The target is an EthD family reductase from Arthrobacter.

Target sequence: MTYTLAFLTRPKPGITLEKFYQHYTEVHRPLAEKLPGLLSYRQTRILKEGYRGDDAIDYAAYSEYTFENEGDAATAFESPEGIALNEDTGRFMDWPSVLTIPLAELGTYRS

Starting nanobody sequence, numbered sequentially along the chain: EVQLVESGGGVVQPGGSLRLSCVASRIDFRIKEAAWYRQTPGNQRDWLATIALFNIKGYADSVKGRFTVSRDNAKNTVYLQMNSLRPEDTALYYCRDMYYNYWGQGTLVTVSS

The predicted pose of the binder on its target:
């Protein structure tokens, strides 16, 4: 069974949403794609319309990193590539609000 | 109920080092994601560093390069290694569990000649 680590993130203070998404796709995504053992990577922008969450926990993005197992995820994030990715996180994301969410799939449907 | 317990604070000269430790009050509680904060009188708690799953780490700009967060899973302990300490690092230092929002009572660090 695969292992997925997900993240909820928002811009570092002083960075606009436009700059955040630009950096996320142009700089952060290529770094993420270098993680050893990465099977899939999904970046998404959180749509603000219809959001009912507490304004103090206003998130801008959700991402998923999928590996064959938990050990492969650990190896990837502890690798030089993982360290470089986390260094880049500090350039544009609000680190104190980052939520790290381990996921196990209950099921999926594809048509 | 879980409480986090910080230790390792004390008085140190500028340029010195200290290592803070954070443990849980219950042995059956695993610290999975933790953060360090500090507070001076009359101010909000300032975030310093986070250690998440798989040793994913983040640091505030004010401490990057000087402070290192780490953990020992066998001891269920989170550490903050503080190097090149400055008088402005004087504060009450707190450990926080990020998932259940448990806090400690803090450990005092004083940096002075």
């Amino acid at each position: 069974m695969t292992y997925t680590l997900a993240f909820l993130t928002r811009p570092k203070p002083g960075i606009t949403l436009e700059k955040f998404y630009q950096h996320y796709t142009e700089v952060h995504r290529p770094l993420a794609e270098k993680l050893p053992g990465l099977l899939s990577y999904r970046q998404t922008r959180i749509l603000k319309e219809g959001y009912r969450g507490d304004d103090a926990i206003d998130y801008a993005a959700y991402s998923e990193y999928t590996f064959e197992n938990e050990g492969d995820a650990a190896t990837a994030f502890e690798s030089p590539e993982g360290i470089a990715l986390n260094e880049d996180t500090g350039r544009f994301m609000d680190w104190p609000s980052v939520l790290t969410i381990p996921l196990a799939e209950l099921g999926t449907y594809r048509s | 109920e879980v409480q986090l317990v910080e230790s390792g604070g004390g008085v140190v000269q500028p340029g010195g080092s200290l290592r803070l430790s954070c443990v849980a009050s219950r042995i059956d509680f695993r610290i999975k994601e933790a953060a360090w904060y500090r507070q001076t009188p009359g101010n909000q708690r300032d975030w310093l560093a986070t250690i998440a799953l798989f040793n994913i780490k983040g640091y505030a700009d004010s401490v990057k390069g000087r402070f290192t967060v780490s953990r020992d899973n066998a001891k269920n302990t989170v550490y903050l290694q503080m190097n090149s300490l400055r008088p402005e690092d004087t504060a009450l230092y707190y450990c926080r569990d990020m998932y259940y929002n448990y806090w400690g009572q803090g450990t005092l660090v004083t940096v002075s000649s």

All structures, and every verdict on whether a change helped, hurt or preserved binding, were computed rather than measured.

The first candidate made the changes L53W/Y99R in the nanobody, and predicted affinity stayed about the same. In CDR2, tryptophan rested against the target's T100 and P102 just as leucine had. In CDR3, the tyrosine had only grazed those residues, and arginine found no lasting partner. The binder's I56 picked up a contact with target N86, but the starting sequence remained the best design so far.

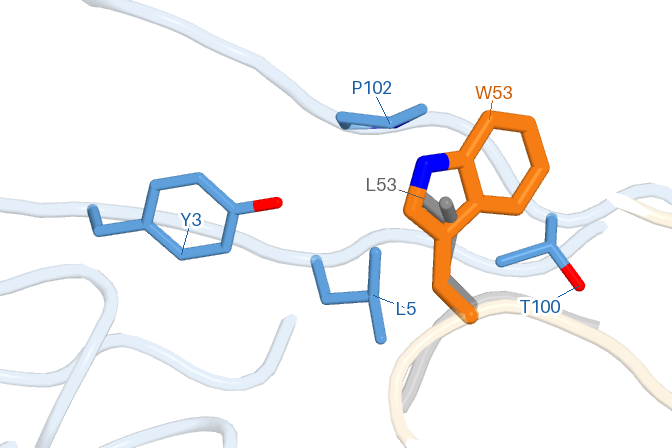
L53W beside target T100 and P102, with the old side chain in gray, the new one in orange and target residues in blue. Throughout, dashed lines are the polar contacts of just the one model drawn; only those that persist from model to model count as bonds in the text.

L53Y/Y99T also left predicted binding essentially unchanged. Tyrosine at 53 covered the same target pair, T100 and P102, while the short threonine at 99 made no stable contact. A hydrogen bond appeared between the binder's E33 and target T100, with no evident net benefit. Neither change was kept.

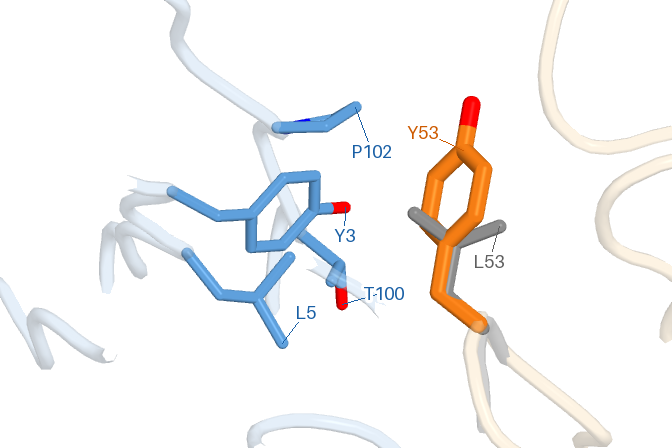
L53Y with target Y3, L5, T100 and P102.

With E33Y/A52Q, in CDR1 and CDR2 respectively, the modelled interface was neither better nor worse. Both original residues had only brushed target T100. The new tyrosine packed against it and hydrogen-bonded to its backbone, and the glutamine bonded to target T100 and the backbone of V98. Elsewhere, binder M98 met target P96, while binder T50 lost target W95. The contacts look richer and do not explain the flat result.

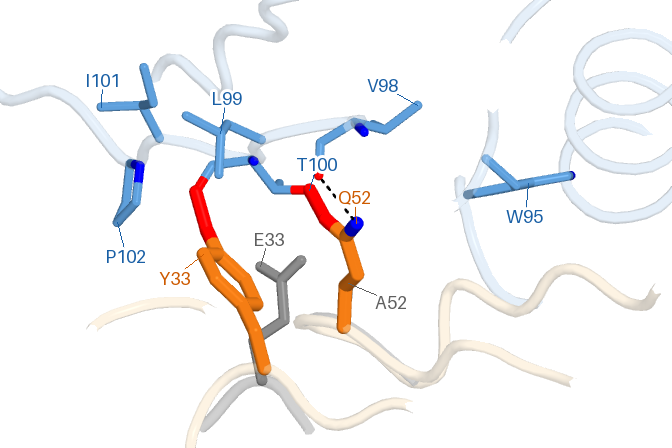
E33Y and A52Q near target W95 and the stretch from V98 to P102.

L53V/Y99T was expected to have little effect on affinity. The smaller valine gave up target T100 and P102 and touched L5, on another strand, while threonine again lost the faint contacts of the binder's Y99. One hydrophobic contact may have stood in for the others. The starting design stayed in place.

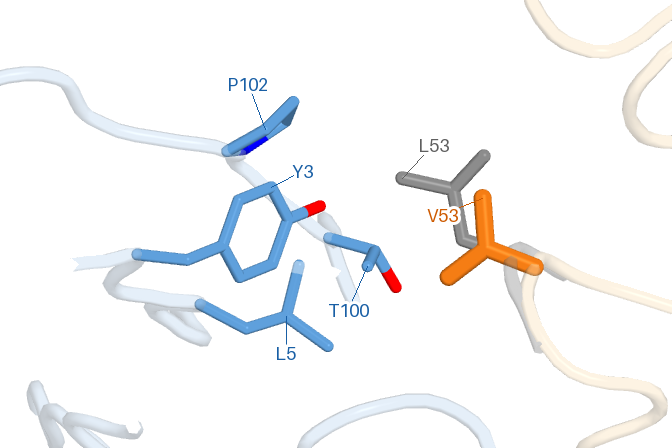
L53V among target L5, T100 and P102.

Predicted affinity held steady with E33Y/L53F. Unlike the loosely engaged glutamate, tyrosine at 33 hydrogen-bonded to the target backbone at V98 and T100 and lay against T100. Phenylalanine at 53 kept leucine's partners, target T100 and P102. None of the aromatic rings tried at 53 had reached anything new, which suggests that extra bulk had little to offer there. These changes were dropped too.

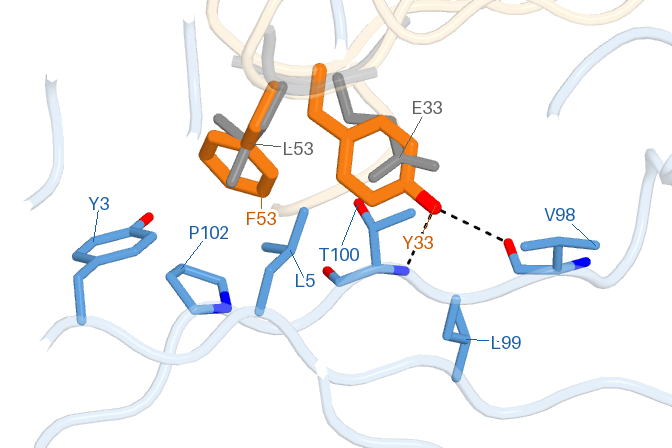
E33Y and L53F alongside target V98, L99, T100 and P102.

Next came F54L/Y99T, and the modelled interface improved. The CDR2 phenylalanine had spanned the target's strand residues Y3 and L5 and helix residues E70, A73, A74 and F77. Leucine kept to the same patch but let go of Y3 and F77. Threonine at 99 had no steady partner, and binder E33 gained a hydrogen bond to target T100. Since Y99T had already appeared in neutral candidates, a better fit for leucine is the likelier cause, though it was not tested alone. This became the best design so far.

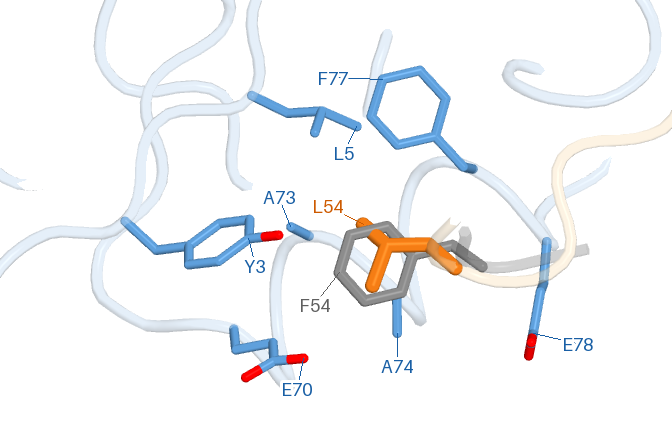
F54L amid target Y3, L5, E70, A73, A74 and F77.

On that background, E33Q/G58N made predicted binding stronger. Glutamine kept the hydrogen bond to target T100, added bonds to the backbone of V98 and T100, and leaned on L99. Its amide can donate hydrogen bonds as well as accept them, which plausibly suits exposed backbone. In CDR2, glycine 58 had hardly reached target W95, whereas asparagine packed against it and bonded to T89. Binder A52 and L53 also gained contacts along the target's strands, although the salt bridge from binder D61 to target K12 disappeared. Both changes were carried forward.

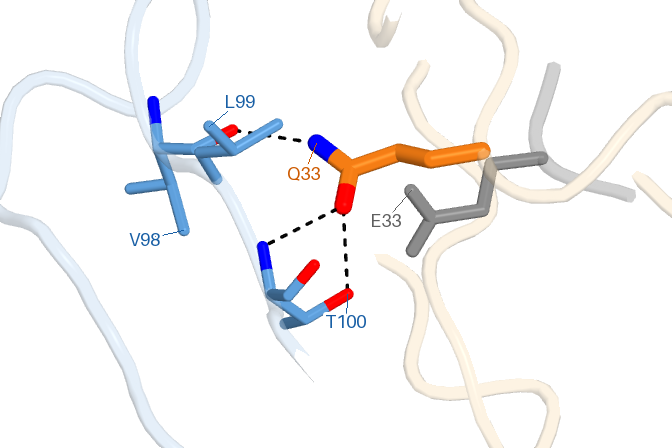
E33Q facing target V98, L99 and T100.

K57T/T99Y followed, and predicted affinity rose. Position 57, in CDR2, bonded to target N86 through its backbone with either side chain. The restored tyrosine, marginal in the starting design, now lay against target L99 and hydrogen-bonded to the backbone of T100, perhaps because the intervening changes had seated the loops differently. Binder I56 lost touch with target F7. The two changes cannot be credited separately, and both entered the best design so far.

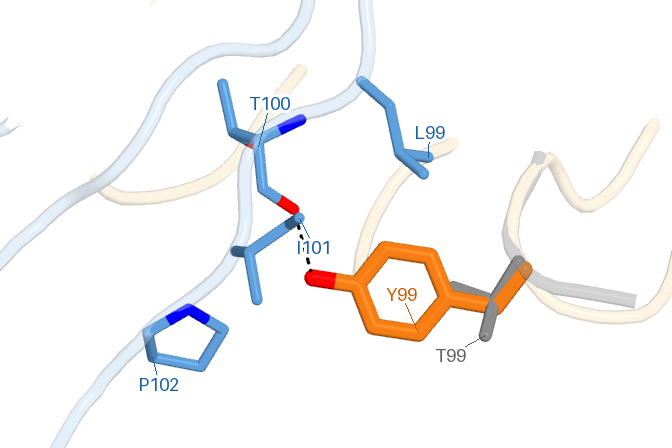
T99Y next to target L99, T100, I101 and P102.

Q33E/L54F brought back two starting residues and was expected to reduce affinity sharply. Glutamate still bonded to target T100 but lost the V98 backbone and L99. Phenylalanine added target Y3 and E70 to leucine's contacts, yet the neighbouring binder residue L53 came away from target L5 and T100, losing its backbone bond as well. The larger ring may have displaced the loop, though the glutamate could share the blame. The candidate was discarded.

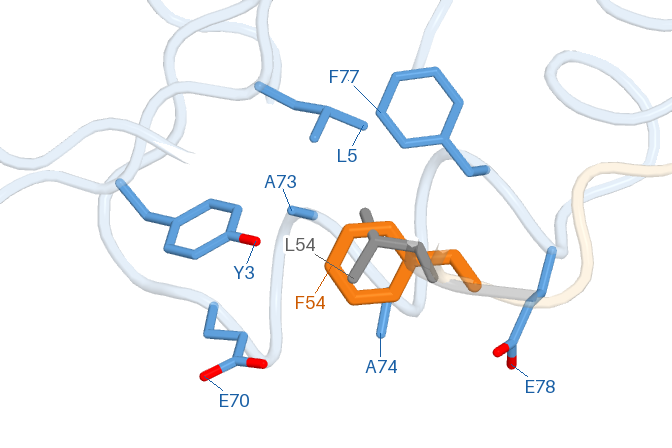
L54F with target Y3, L5, E70, A73, A74 and F77.

With N58R/Y99F, the modelled interface deteriorated badly. Arginine stayed against target W95 but bonded to N86 in place of T89. Phenylalanine, which lacks tyrosine's hydroxyl, lost both the bond to the target's T100 backbone and the packing against L99, and merely skimmed T100 and I101. Precisely placed polar groups seem to matter at one or both positions.

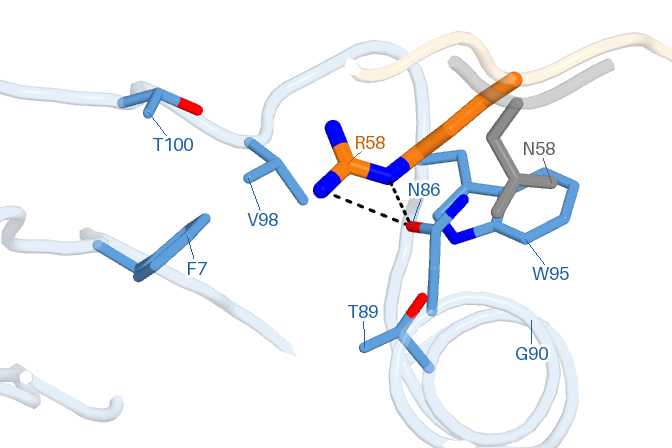
N58R near target N86, T89 and W95.

L54K/Y99H was expected to be a weaker binder than the best design so far. Lysine formed a salt bridge with target E70 and reached Y3, but gave up L5 and A73. Histidine preserved the tyrosine's contacts with target L99 and the T100 backbone. Placing a charge in a largely hydrophobic patch may have cost more than the salt bridge returned, although histidine could also be an imperfect substitute.

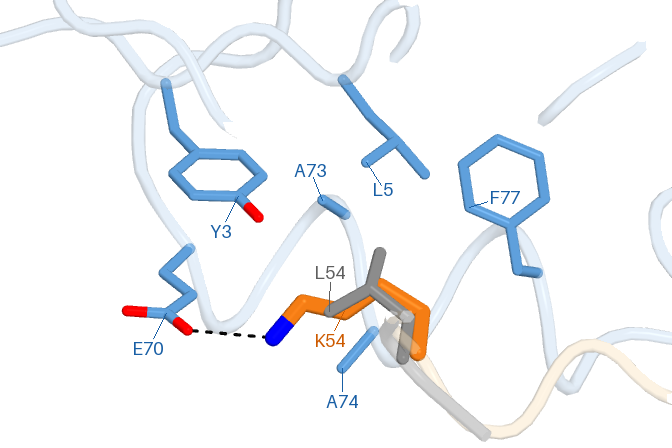
L54K beside target Y3, L5, E70 and F77.

Predicted affinity fell with L54N/T57D. Asparagine hydrogen-bonded to target Y3 but lost all of leucine's packing against L5, A73, A74 and F77. Aspartate at 57 retained the backbone bond to target N86. The lost hydrophobic contact is the more visible explanation and agrees with the lysine result, but an effect of the new negative charge cannot be excluded.

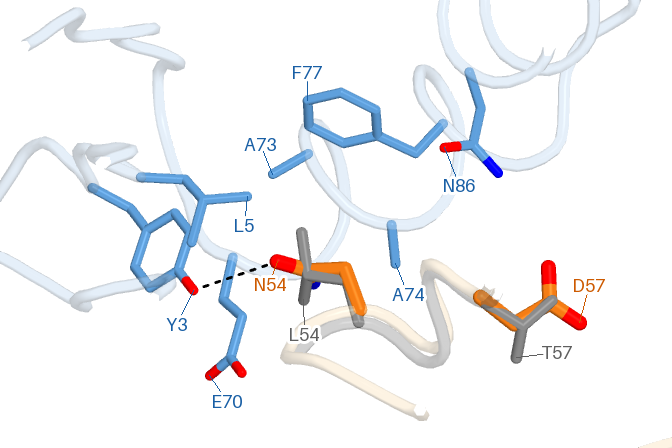
L54N and T57D with target Y3, L5, A73, A74, F77 and N86.

For L53I/Y99D, predicted binding was weaker. Isoleucine kept most of leucine's contacts, including the backbone bond to target T100, but no longer reached I101. Aspartate scarcely met target L99 and lost the tyrosine's hydrogen bond, and binder Q33 also let go of the target's V98 backbone. Together the changes appear to have loosened the hold on this strand.

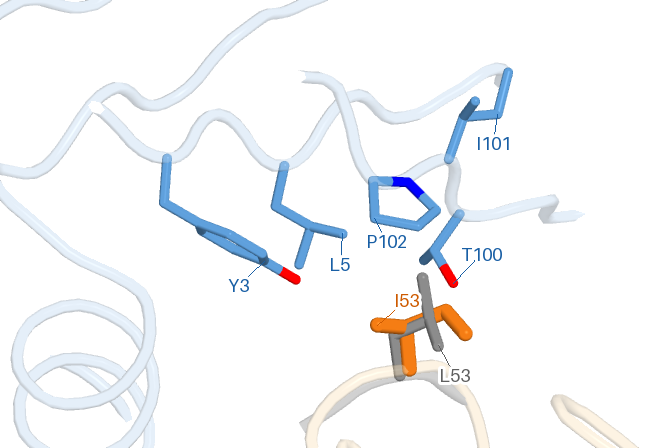
L53I against target L5, T100, I101 and P102.

T50L/R96E caused the modelled interface to deteriorate. Leucine at 50, in CDR2, touched target W95 as threonine had. In CDR3, the arginine's slight contact with target P96 vanished with glutamate. Meanwhile, binder N58 switched its hydrogen bond from target T89 to W95. Crowding around the tryptophan or the charge reversal could be responsible, and the contacts do not settle which.

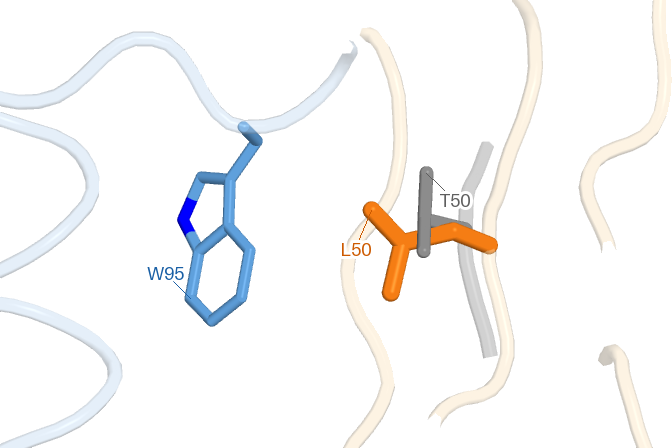
T50L next to target W95.

L53N/I56S put two polar residues into CDR2, and predicted affinity fell steeply. Asparagine remained against target L5 and T100 and bonded to the latter, but lost I101 and P102. Serine traded isoleucine's packing against target F77 and W95 for a bond to N86. Binder T50 also lost target W95, and binder N58 lost target T89. The new hydrogen bonds were apparently poor compensation for the nonpolar surface removed.

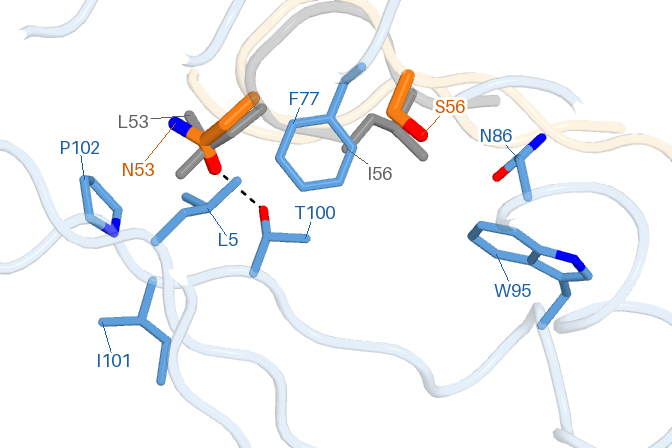
L53N and I56S among target F77, N86, W95, T100, I101 and P102.

Q33E/N58G, which undid an earlier pair of changes, was expected to reduce affinity. Glutamate held on to target L99 and T100 but again lacked the bond to the V98 backbone. Glycine lost the bond to target T89 and most of the contact with W95. This supports the value of the two amides as a pair, without showing which contributes more.

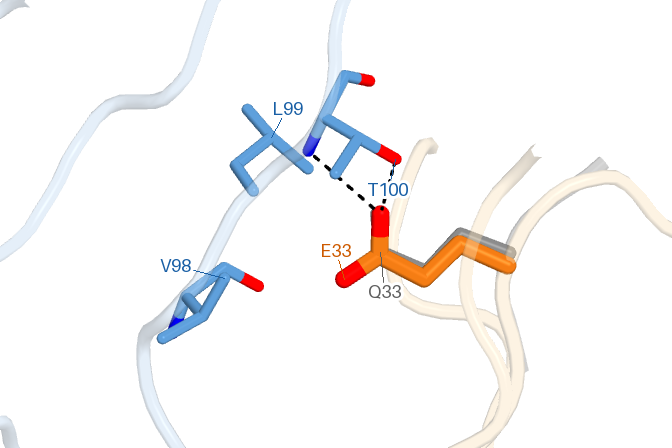
Q33E alongside target V98, L99 and T100.

With Q33N/I56Y, predicted binding was much weaker. The complex could not be modelled reliably, so there were no new contacts to interpret. Asparagine may be too short for glutamine's bonds to the target backbone at V98 and T100, and tyrosine too large for isoleucine's place against target F77 and W95, but both ideas are conjecture.

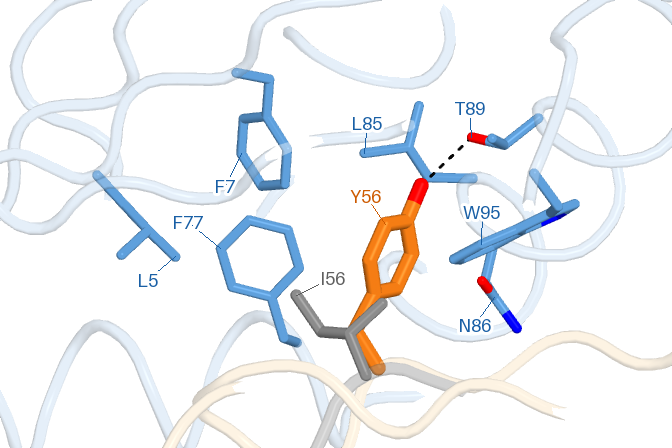
I56Y with target F7, F77, N86 and W95.

L53I/N58V lowered predicted affinity. Isoleucine once more missed target I101. Valine still lay against target W95, but its side chain cannot form asparagine's hydrogen bond to T89, and the backbone bond from binder T57 to target N86 went too. New contacts from binder R96 and M98 to target P96 and S97, respectively, evidently did not make up the difference.

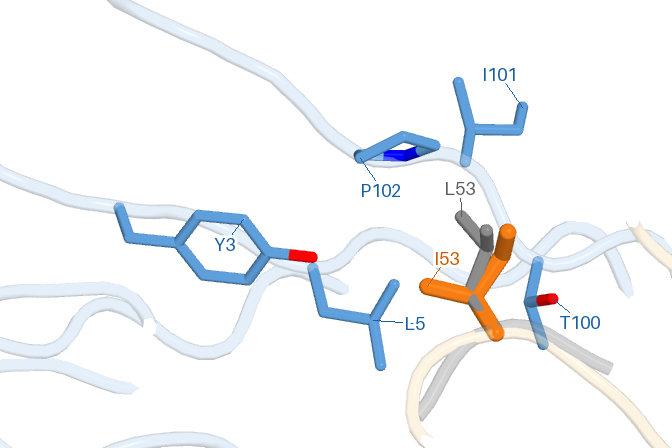
L53I near target Y3, L5, T100, I101 and P102.

The best design overall was the one reached with K57T/T99Y. Because position 99 had returned to tyrosine, it differed from the start only by E33Q/F54L/K57T/G58N. It was expected to be a much stronger binder than the starting nanobody, and its interface was modelled with confidence.

Final sequence: EVQLVESGGGVVQPGGSLRLSCVASRIDFRIKQAAWYRQTPGNQRDWLATIALLNITNYADSVKGRFTVSRDNAKNTVYLQMNSLRPEDTALYYCRDMYYNYWGQGTLVTVSS

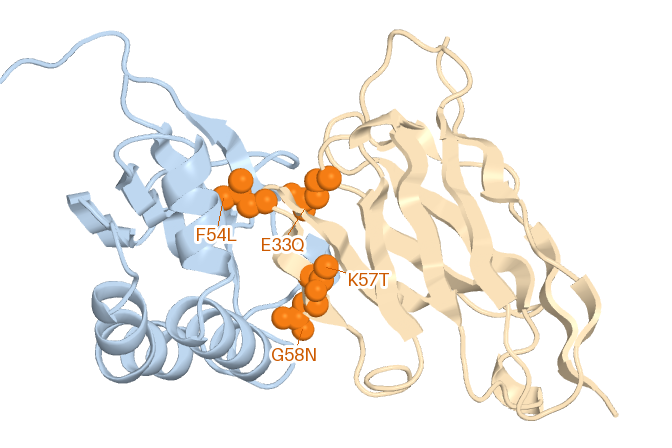
The final complex, with the target in pale blue, the binder in pale orange and the side chains that differ from the start as orange spheres.

For this target, the predictions favor a hydrophobic CDR2 flanked by neutral hydrogen-bonding residues, though paired changes make each position's preference an inference. Medium-sized aliphatic side chains suit the centre: binder L54 against target L5, A73, A74 and F77, binder I56 against target F77 and W95, and binder L53 across target L5 and T100 to P102. The binder's W47 and T50 add cover for target W95. Around that centre, the models favor glutamine at 33 and tyrosine at 99 to bond to the target backbone in the V98 to T100 stretch, and asparagine at 58 to reach target T89. Threonine at 57 holds target N86 through its backbone.

The predictions argue against polar or charged replacements for the hydrophobic CDR2 residues, a return to phenylalanine at 54, and acidic side chains at 33 or 99. Every replacement for N58 also belonged to a candidate with weaker predicted binding, and aromatic bulk at 53 brought no evident gain. An extra hydrogen bond or salt bridge was not favored when it came at the expense of the central packing.